# Designing a minibinder against a NUDIX hydrolase from Planctomycetales bacterium

Target sequence: MPKRADDSMQRIPQVCVIPYRVVNDAWEFCLITSLKKKRWIFPKGIVDPGETPPESGLKEAWEEAGLRGEIVGPVIGRLSDEKWGAKLELDVLIMRVDEVATEWPEATLRERCWLNGRDAMERLHRQDVQHVFQAARQWLFHGSC

Starting binder sequence: SRRERRRALILEFHFAGKELRRQWLAGEIDADQLRERFIDFVVRAGGVEREAARRAWAEVYAESGSDLPVLDQDDLLRLALELAAEAERARQ

Backbone model:
């Protein structure tokens, strides 16, 4: 059973965006369900050839969640997944949402919800995602002060 | 190299499947067209025998129990990559 070490695994860049808005002085964050297991996640996707992670992240936010806006701040963290014998390395970005559509490309495939930070944290099932989300919230609250 | 070819196949299969899903959701193609066009791509890009690709597609659908082939796209990509690797080994 020949196996290669993990450091020989293909690396594929992904982007993940944490979408937020402020409504009546309350911070809200958008989650969507994954396609197969229906887990609550942030929008994410493989970075398209020829695009920057922010460009791909905004495209994924539109396609998956029906959101338009802009990326703010720095890469707030990094995550990794392993699929198809490849390591997917995700840059996590923060997105200020300016528009929420009622019709969007994947509306029939995914649920979408807006939650305060505490409820969003509870919906996320992965500890590494929760950790990066907390870093994003800290960055947002510090910058708004 | 083989490593570069596998990475290219992952990206090609992923983006081809994603574009077909977009077309299907937009009503530009139906489910049969989505299936046949993805199989065509796997045959051409992966060197996979067409009937093997059709059996793999049917297997993913039966295992998932889903009527929506787009919901099983990660599984289809996994099987397409496995079939492409098998086809390459058979040619050696």
């Amino acid at each position: 059973m020949p196996k290669r070490a993990d450091d020989s695994m293909q690396r594929i860049p992904q982007v993940c965006v944490i979408p937020y808005r402020v409504v009546n002085d309350a911070w809200e964050f958008c989650l969507i369900t994954s396609l197969k297991k229906k887990r609550w996640i942030f929008p994410k996707g493989i970075v398209d050839p020829g695009e920057t992670p922010p460009e791909s992240g905004l495209k994924e936010a539109w396609e998956e969640a029906g959101l338009r806006g802009e990326i703010v701040g720095p890469v707030i963290g990094r995550l990794s997944d392993e699929k198809w014998g490849a390591k997917l390395e995700l840059d996590v970005l923060i997105m200020r949402v300016d528009e929420v559509a009622t019709e969007w490309p994947e509306a029939t495939l995914r649920e979408r919800c807006w939650l305060n930070g505490r409820d969003a944290m509870e919906r996320l099932h992965r500890q590494d995602v929760q950790h990066v989300f907390q870093a994003a919230r800290q960055w947002l609250f510090h910058g708004s002060c | 190299s083989r490593r570069e070819r596998r990475r290219a196949l992952i990206l090609e299969f992923h983006f081809a499947g994603k574009e077909l899903r977009r077309q299907w959701l937009a009503g530009e193609i139906d489910a049969d067209q989505l299936r046949e066009r993805f199989i065509d791509f796997v045959v051409r890009a992966g060197g996979v025998e067409r009937e093997a690709a059709r059996r793999a597609w049917a297997e993913v659908y039966a295992e998932s129990g889903s009527d929506l082939p787009v919901l099983d796209q990660d599984d289809l990509l996994r099987l397409a990559l496995e079939l492409a690797a098998e086809a390459e080994r058979a040619r050696q």

Every structure and outcome here is a computer model's prediction about the interface, and none is a laboratory measurement.

## Binder helix 4 and the ends of helix 1

Q: The starting binder is the first template, meaning the best design so far. Its R3 rests on target Q10 and its L77 on target W84. Are the swaps R3A and L77Y likely to reinforce the interaction?

A: No, they likely undermine it. Y77 reaches target I12, I46 and L88 as well as W84, but A3 only grazes the target. The pose shifts, and binder R6 and I10 lose contact with W84, which may outweigh the ring's gains.

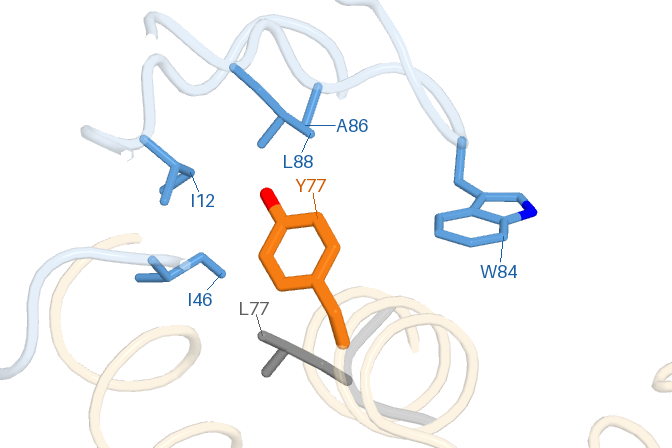
L77Y near target I12, I46, W84 and L88, with the old binder overlaid on the new pose, the old side chain gray, the new one orange and target residues blue. In every panel, a dashed line is a polar contact in that particular model; the text counts only contacts that most of the models share.

Q: Binder L25 lies against target L109, and L81 against target W84. What is the expected outcome of L25A with L81V?

A: Binding is likely impaired relative to the template. A25 merely brushes target P105, and V81 scarcely reaches W84 and A86. Both side chains are probably too short to cover their nonpolar partners.

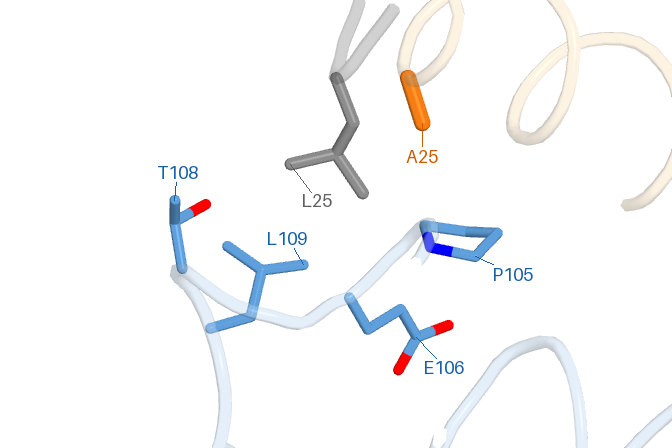
L25A beside target P105, E106 and L109.

Q: Binder L25 touches target L109, and L77 touches target W84. Is a candidate with L25F and L77F worth making for tighter predicted binding?

A: Yes, it is likely worth it, and it becomes the template. In a shifted pose, F25 covers target P105, E106 and L109, while F77 sits among I12, I46, W84, A86 and L88. The rings plausibly bury more nonpolar surface, though neither can take the credit alone.

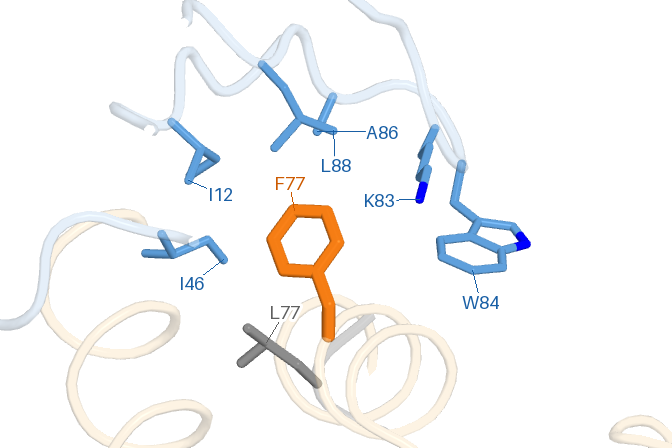
L77F among target I12, I46, W84, A86 and L88, with the old binder overlaid on the new pose.

Q: Binder R21 forms a salt bridge with target E106, and F77 occupies the hydrophobic patch around target I46. Do R21W and F77L improve predicted binding?

A: No, predicted binding worsens. W21 trades the salt bridge for packing against target L109, and L77 keeps I46, W84 and L88 but misses I12 and A86. The lost charge pair may matter, as may the smaller footprint.

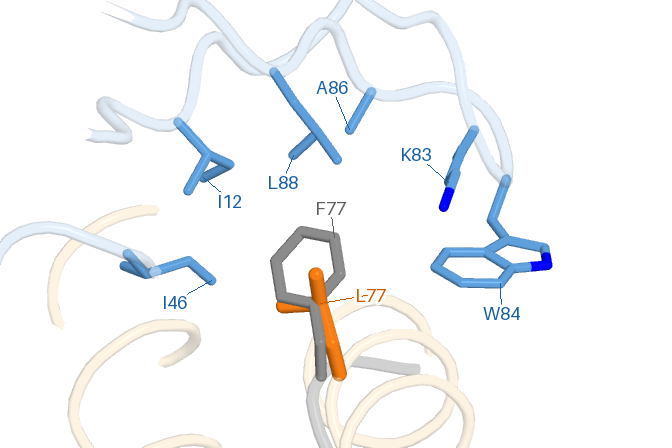
F77L among target I12, I46, W84, A86 and L88.

Q: The backbone of binder R3 hydrogen-bonds to target Q10, and F25 covers target P105, E106 and L109. If we introduce R3E and F25V, should we expect improvement?

A: No, expect a large decline. Both new residues make only glancing contact. Glutamate may be unwelcome near the target's acidic D6 and D7, while valine is short and poorly suited to a helix.

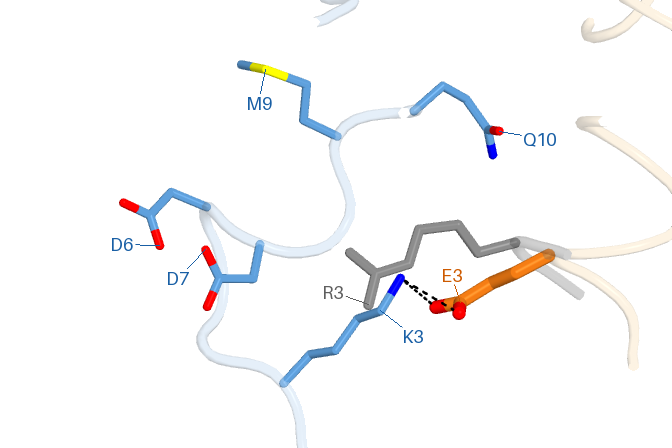
R3E near target D6, D7 and Q10.

Q: Binder Q73 hydrogen-bonds to target E106, and F77 sits in the hydrophobic patch. Are Q73E and F77Q likely to reinforce the interaction?

A: No, they likely undermine it severely. E73 brings negative charge close to target E60, E64 and E106, and Q77 retains only I46 and W84. Binder D74 also loses its salt bridge to target K83. Charge repulsion and a polar amide in a greasy site are both plausible causes.

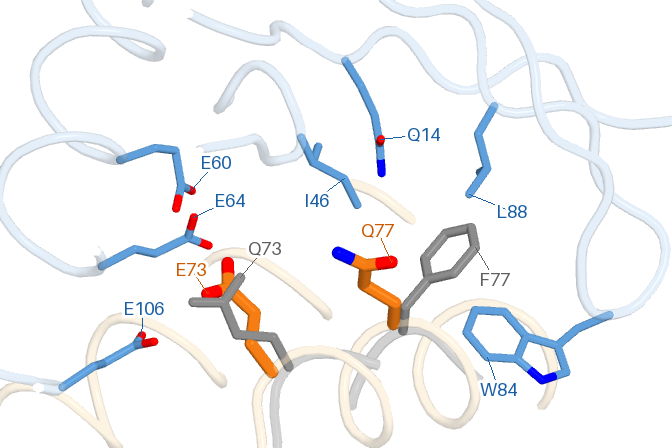
F77Q and Q73E with target I46, E60, E64, W84 and E106.

## The middle of binder helix 1

Q: Binder K18 pairs with target D48 and E60, near the like-charged K59, and R78 lies on target W84. What is the expected outcome of K18R with R78Y?

A: Binding is likely much impaired. The model cannot place this candidate reliably, so there are no contacts to explain the result. Keeping a positive charge at 18 does not guarantee a good prediction, although either swap could be responsible.

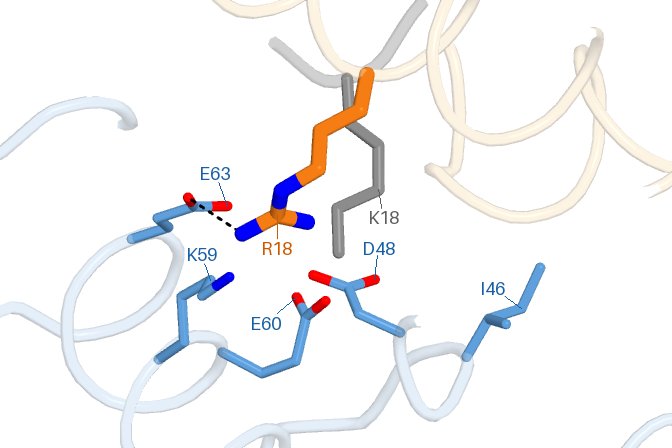
K18R near target D48, K59, E60 and E63.

Q: Binder H14 rests on target I46, and F25 on target P105, E106 and L109. Is a candidate with H14Y and F25L worth making?

A: Yes, it is predicted to bind better and becomes the template, with F77 carried along. Y14 still meets I46, and L25 touches just L109. Binder F15 gains target I46 and V47, and L11 gains P49. Helix 1 may sit more snugly along this stretch, although the swaps are not tested separately.

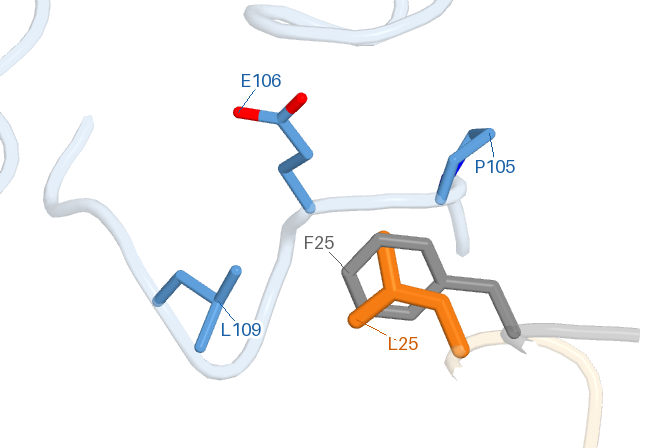
F25L beside target P105, E106 and L109.

## Around target W84

Q: Binder R78 lies on target W84, while E88 has no lasting contact with the target. Do R78H and E88D improve predicted binding?

A: No, the prediction is roughly neutral, so the template stays. H78 keeps the packing and adds a hydrogen bond to W84, and D88 remains uninvolved. Histidine appears to be an adequate substitute, with no evident benefit from the added bond.

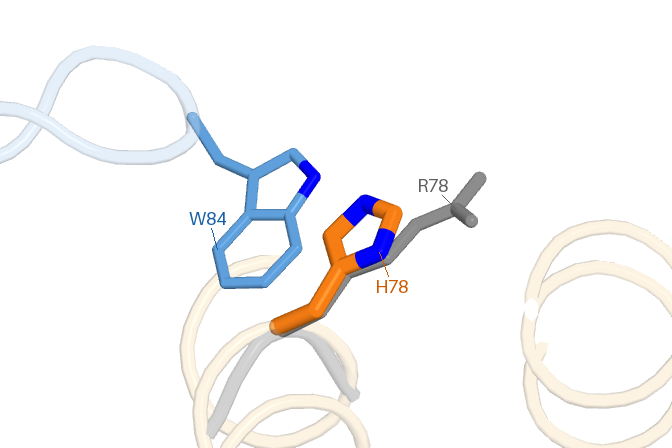
R78H next to target W84.

Q: Binder Q73 grazes target L35, E64, E106 and R110, and R78 lies on target W84. If we introduce Q73P and R78H, should we expect improvement?

A: No, expect a steep decline. H78 still lies on W84, P73 only brushes L35, and binder R3 loses its hold on target D7 and Q10. Since R78H was tolerated in the previous candidate, proline is the likelier cause, perhaps by altering the backbone where helix 4 begins.

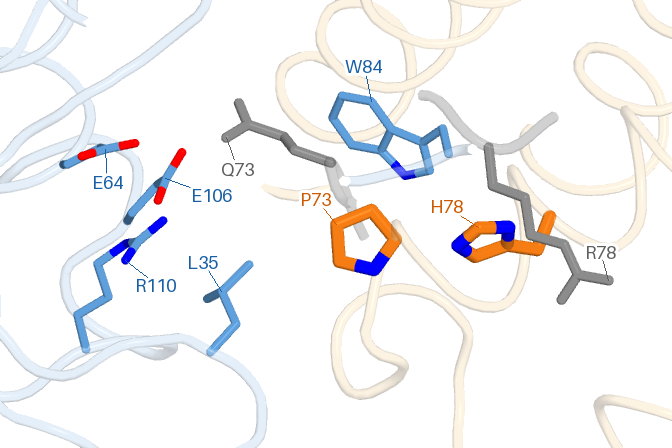
Q73P and R78H with target L35, E64, W84, E106 and R110.

Q: Binder E12 makes no consistent target contact, and R78 rests on target W84. Are E12R and R78H likely to reinforce the interaction?

A: No, they likely leave it as it is, and neither is kept. R12 finds no steady partner, while H78 packs against W84 and hydrogen-bonds to it. Reversing a charge probably matters little when the side chain does not engage the target.

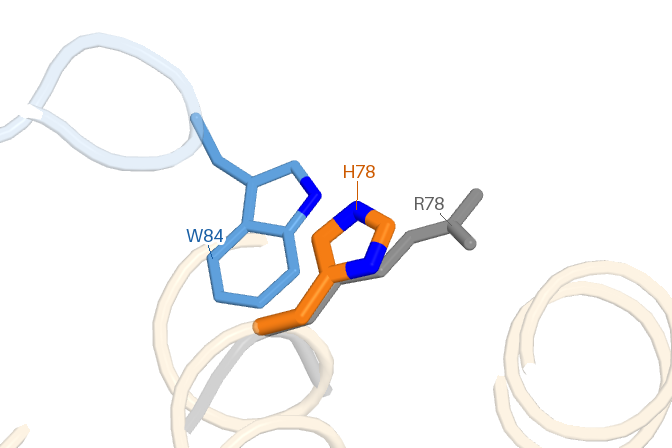
R78H beside target W84.

Q: Binder R7 leans on target I12, and F77 now contacts target I12, I46, A86 and L88. What is the expected outcome of R7Y with F77I?

A: Binding is likely impaired. Y7 spreads over target Q10, I12 and P13, while I77 meets I46, W84 and L88 but not I12 or A86. The backbone hydrogen bond from binder R3 to target Q10 disappears. Tyrosine may disturb that end of helix 1, or the branched isoleucine may fit the patch less well.

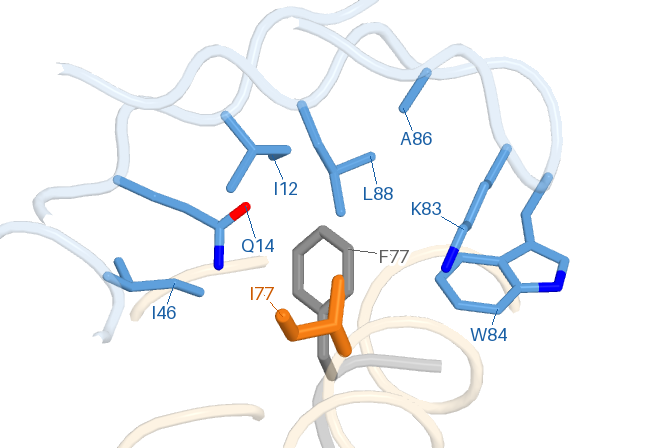
F77I among target I12, I46, W84, A86 and L88.

## The target's I46 to P49 stretch and its N-terminal region

Q: Binder F15 lies along target I46, V47, D48 and P49, and F77 sits in the hydrophobic patch. Is a candidate with F15Y and F77Y worth making?

A: No, it probably binds far worse. The pose shifts, leaving Y15 with only D48 and P49, and Y77 with only I12 and I46. Each swap adds just a hydroxyl, which may be hard to accommodate against nonpolar surface. Both candidates carrying Y77 fare poorly, though each has another swap too.

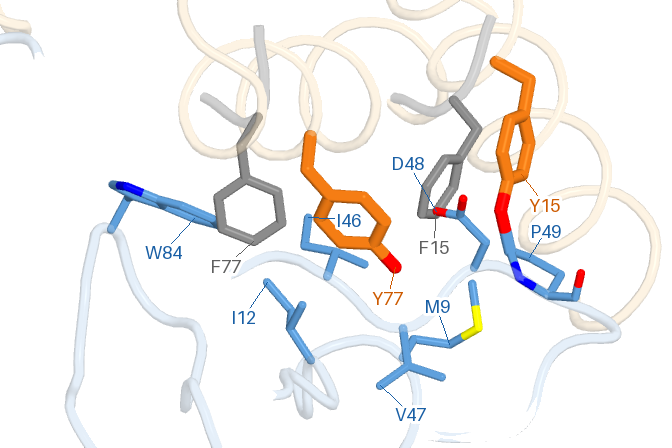
F77Y and F15Y with target I12, I46, V47, D48, P49 and W84.

Q: Binder F15 covers target I46 through P49, and R78 rests on target W84. Do F15R and R78Q improve predicted binding?

A: No, the model expects weaker binding. R15 touches D48 and P49 and hydrogen-bonds to the P49 backbone, but gives up I46 and V47. Q78 packs and hydrogen-bonds with W84 much as the tolerated histidine does, so the lost hydrophobic contact at 15 is the stronger suspect.

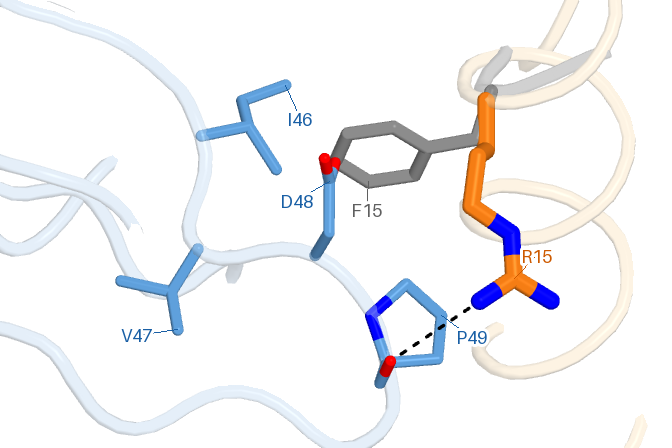
F15R along target I46, V47, D48 and P49.

Q: Binder R3 packs against target D7 and hydrogen-bonds with D7 and Q10, while Y14 rests on target I46. If we introduce R3A and Y14M, should we expect improvement?

A: No, expect a decline. A3 hardly reaches Q10. M14 still meets I46, but neighboring F15 loses target I46 and V47. Arginine may anchor the tip of the helix, and tyrosine may help seat F15, but this pair cannot separate those effects.

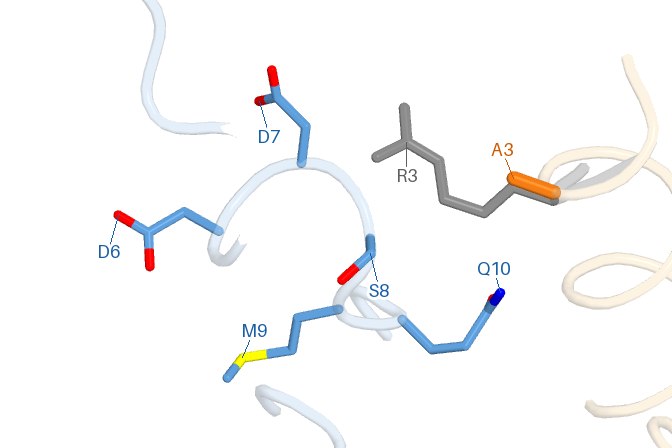
R3A near target D6, D7 and Q10.

## Charged contacts and the hydrophobic patch

Q: Binder L11 touches target P49, and loop residue D72 lies against target L35 while forming a salt bridge with K36. Are L11A and D72E likely to reinforce the interaction?

A: No, they likely weaken it greatly. A11 still touches P49, and E72 touches L35 and K36 but forms no salt bridge. The longer acid may misplace its charge, and alanine offers less surface, though these modest contact changes do not fully explain so large a drop.

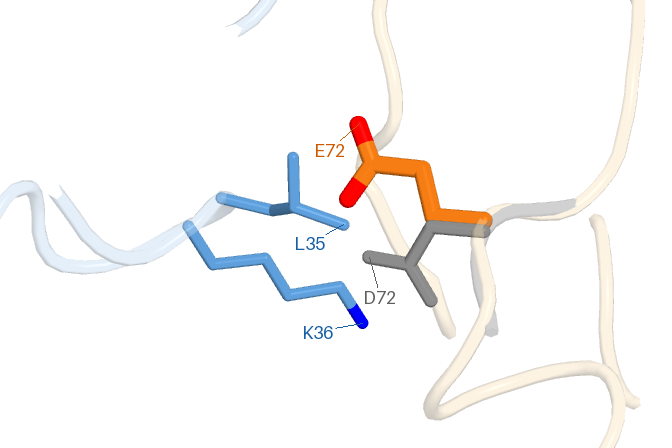
D72E beside target L35 and K36.

Q: Binder K18 forms salt bridges with target E60 and E63, and Q73 lightly touches the target around L35 and E106. What is the expected outcome of K18P with Q73F?

A: Binding is likely far poorer, and no trustworthy pose emerges. Proline removes the positive charge and tends to kink a helix when placed midway along it. That is a plausible cause, although the bulky F73 could contribute.

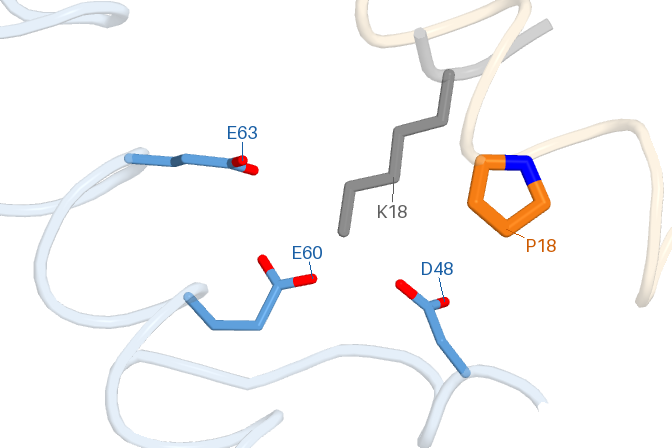
K18P near target D48, E60 and E63.

Q: Binder F77 contacts target I12, I46, A86 and L88, while E82 has no regular partner on the target. Is a candidate with F77L and E82I worth making?

A: Probably not, as predicted binding looks unchanged. L77 keeps I46 and L88, and I82 stays out of the interface. Leucine apparently suffices in this template, which suggests that R21W may have been the greater problem when paired with F77L earlier.

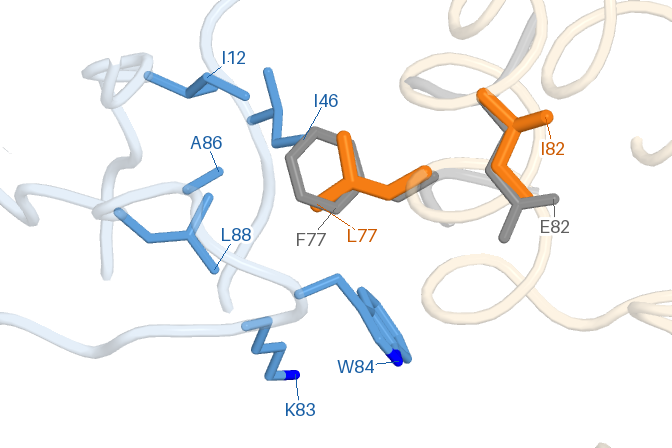
F77L and E82I, with target I12, I46, W84, A86 and L88.

## The whole interface

The best design overall is the template produced by H14Y and F25L. Because position 25 returns to leucine, it differs from the start only by H14Y and L77F. Its modelled interface is confident, and it is predicted to bind far better than the starting binder.

Final binder sequence: SRRERRRALILEFYFAGKELRRQWLAGEIDADQLRERFIDFVVRAGGVEREAARRAWAEVYAESGSDLPVLDQDDLFRLALELAAEAERARQ

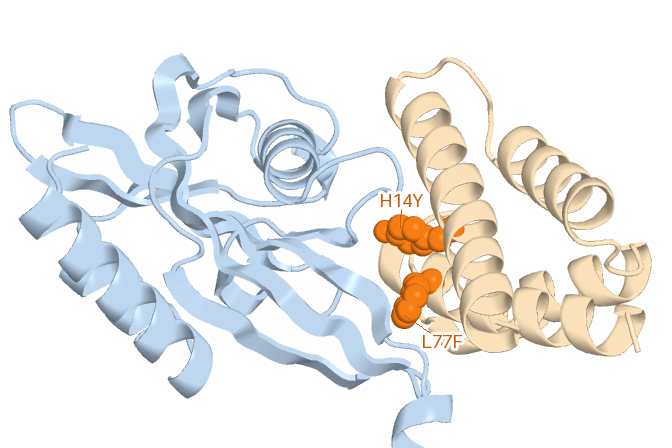
The whole final complex, with the target pale blue, the binder pale orange and the side chains that differ from the start as orange spheres.

Because the swaps come in pairs, preferences at single positions are inferences. The predictions favor a hydrophobic center, with binder Y14 on target I46, F15 along I46 to P49, and L11 on P49. Position 77 wants a nonpolar side chain against target I12, I46, A86 and L88: phenylalanine reaches them all, and leucine looks comparable. Leucines at 25 and 81 cover target L109 and W84, respectively. Position 78, also beside W84, accepts arginine or histidine.

Around this center, the predictions favor matched polar partners: binder K18 with target E60 and E63, D72 and D75 with K36, D74 with K83, and R3 with D7 and Q10. Swaps at binder 12, 82 and 88, which lack steady contacts, appear to offer little.

The predictions argue against polar groups at 15 or 77, shorter side chains at 3, 11, 25 or 81, acids at 3 or 73, and proline at 18 or 73. Even the conservative K18R and D72E appear only in candidates predicted to bind far worse, so the safer choice is to keep lysine at 18 and aspartate at 72.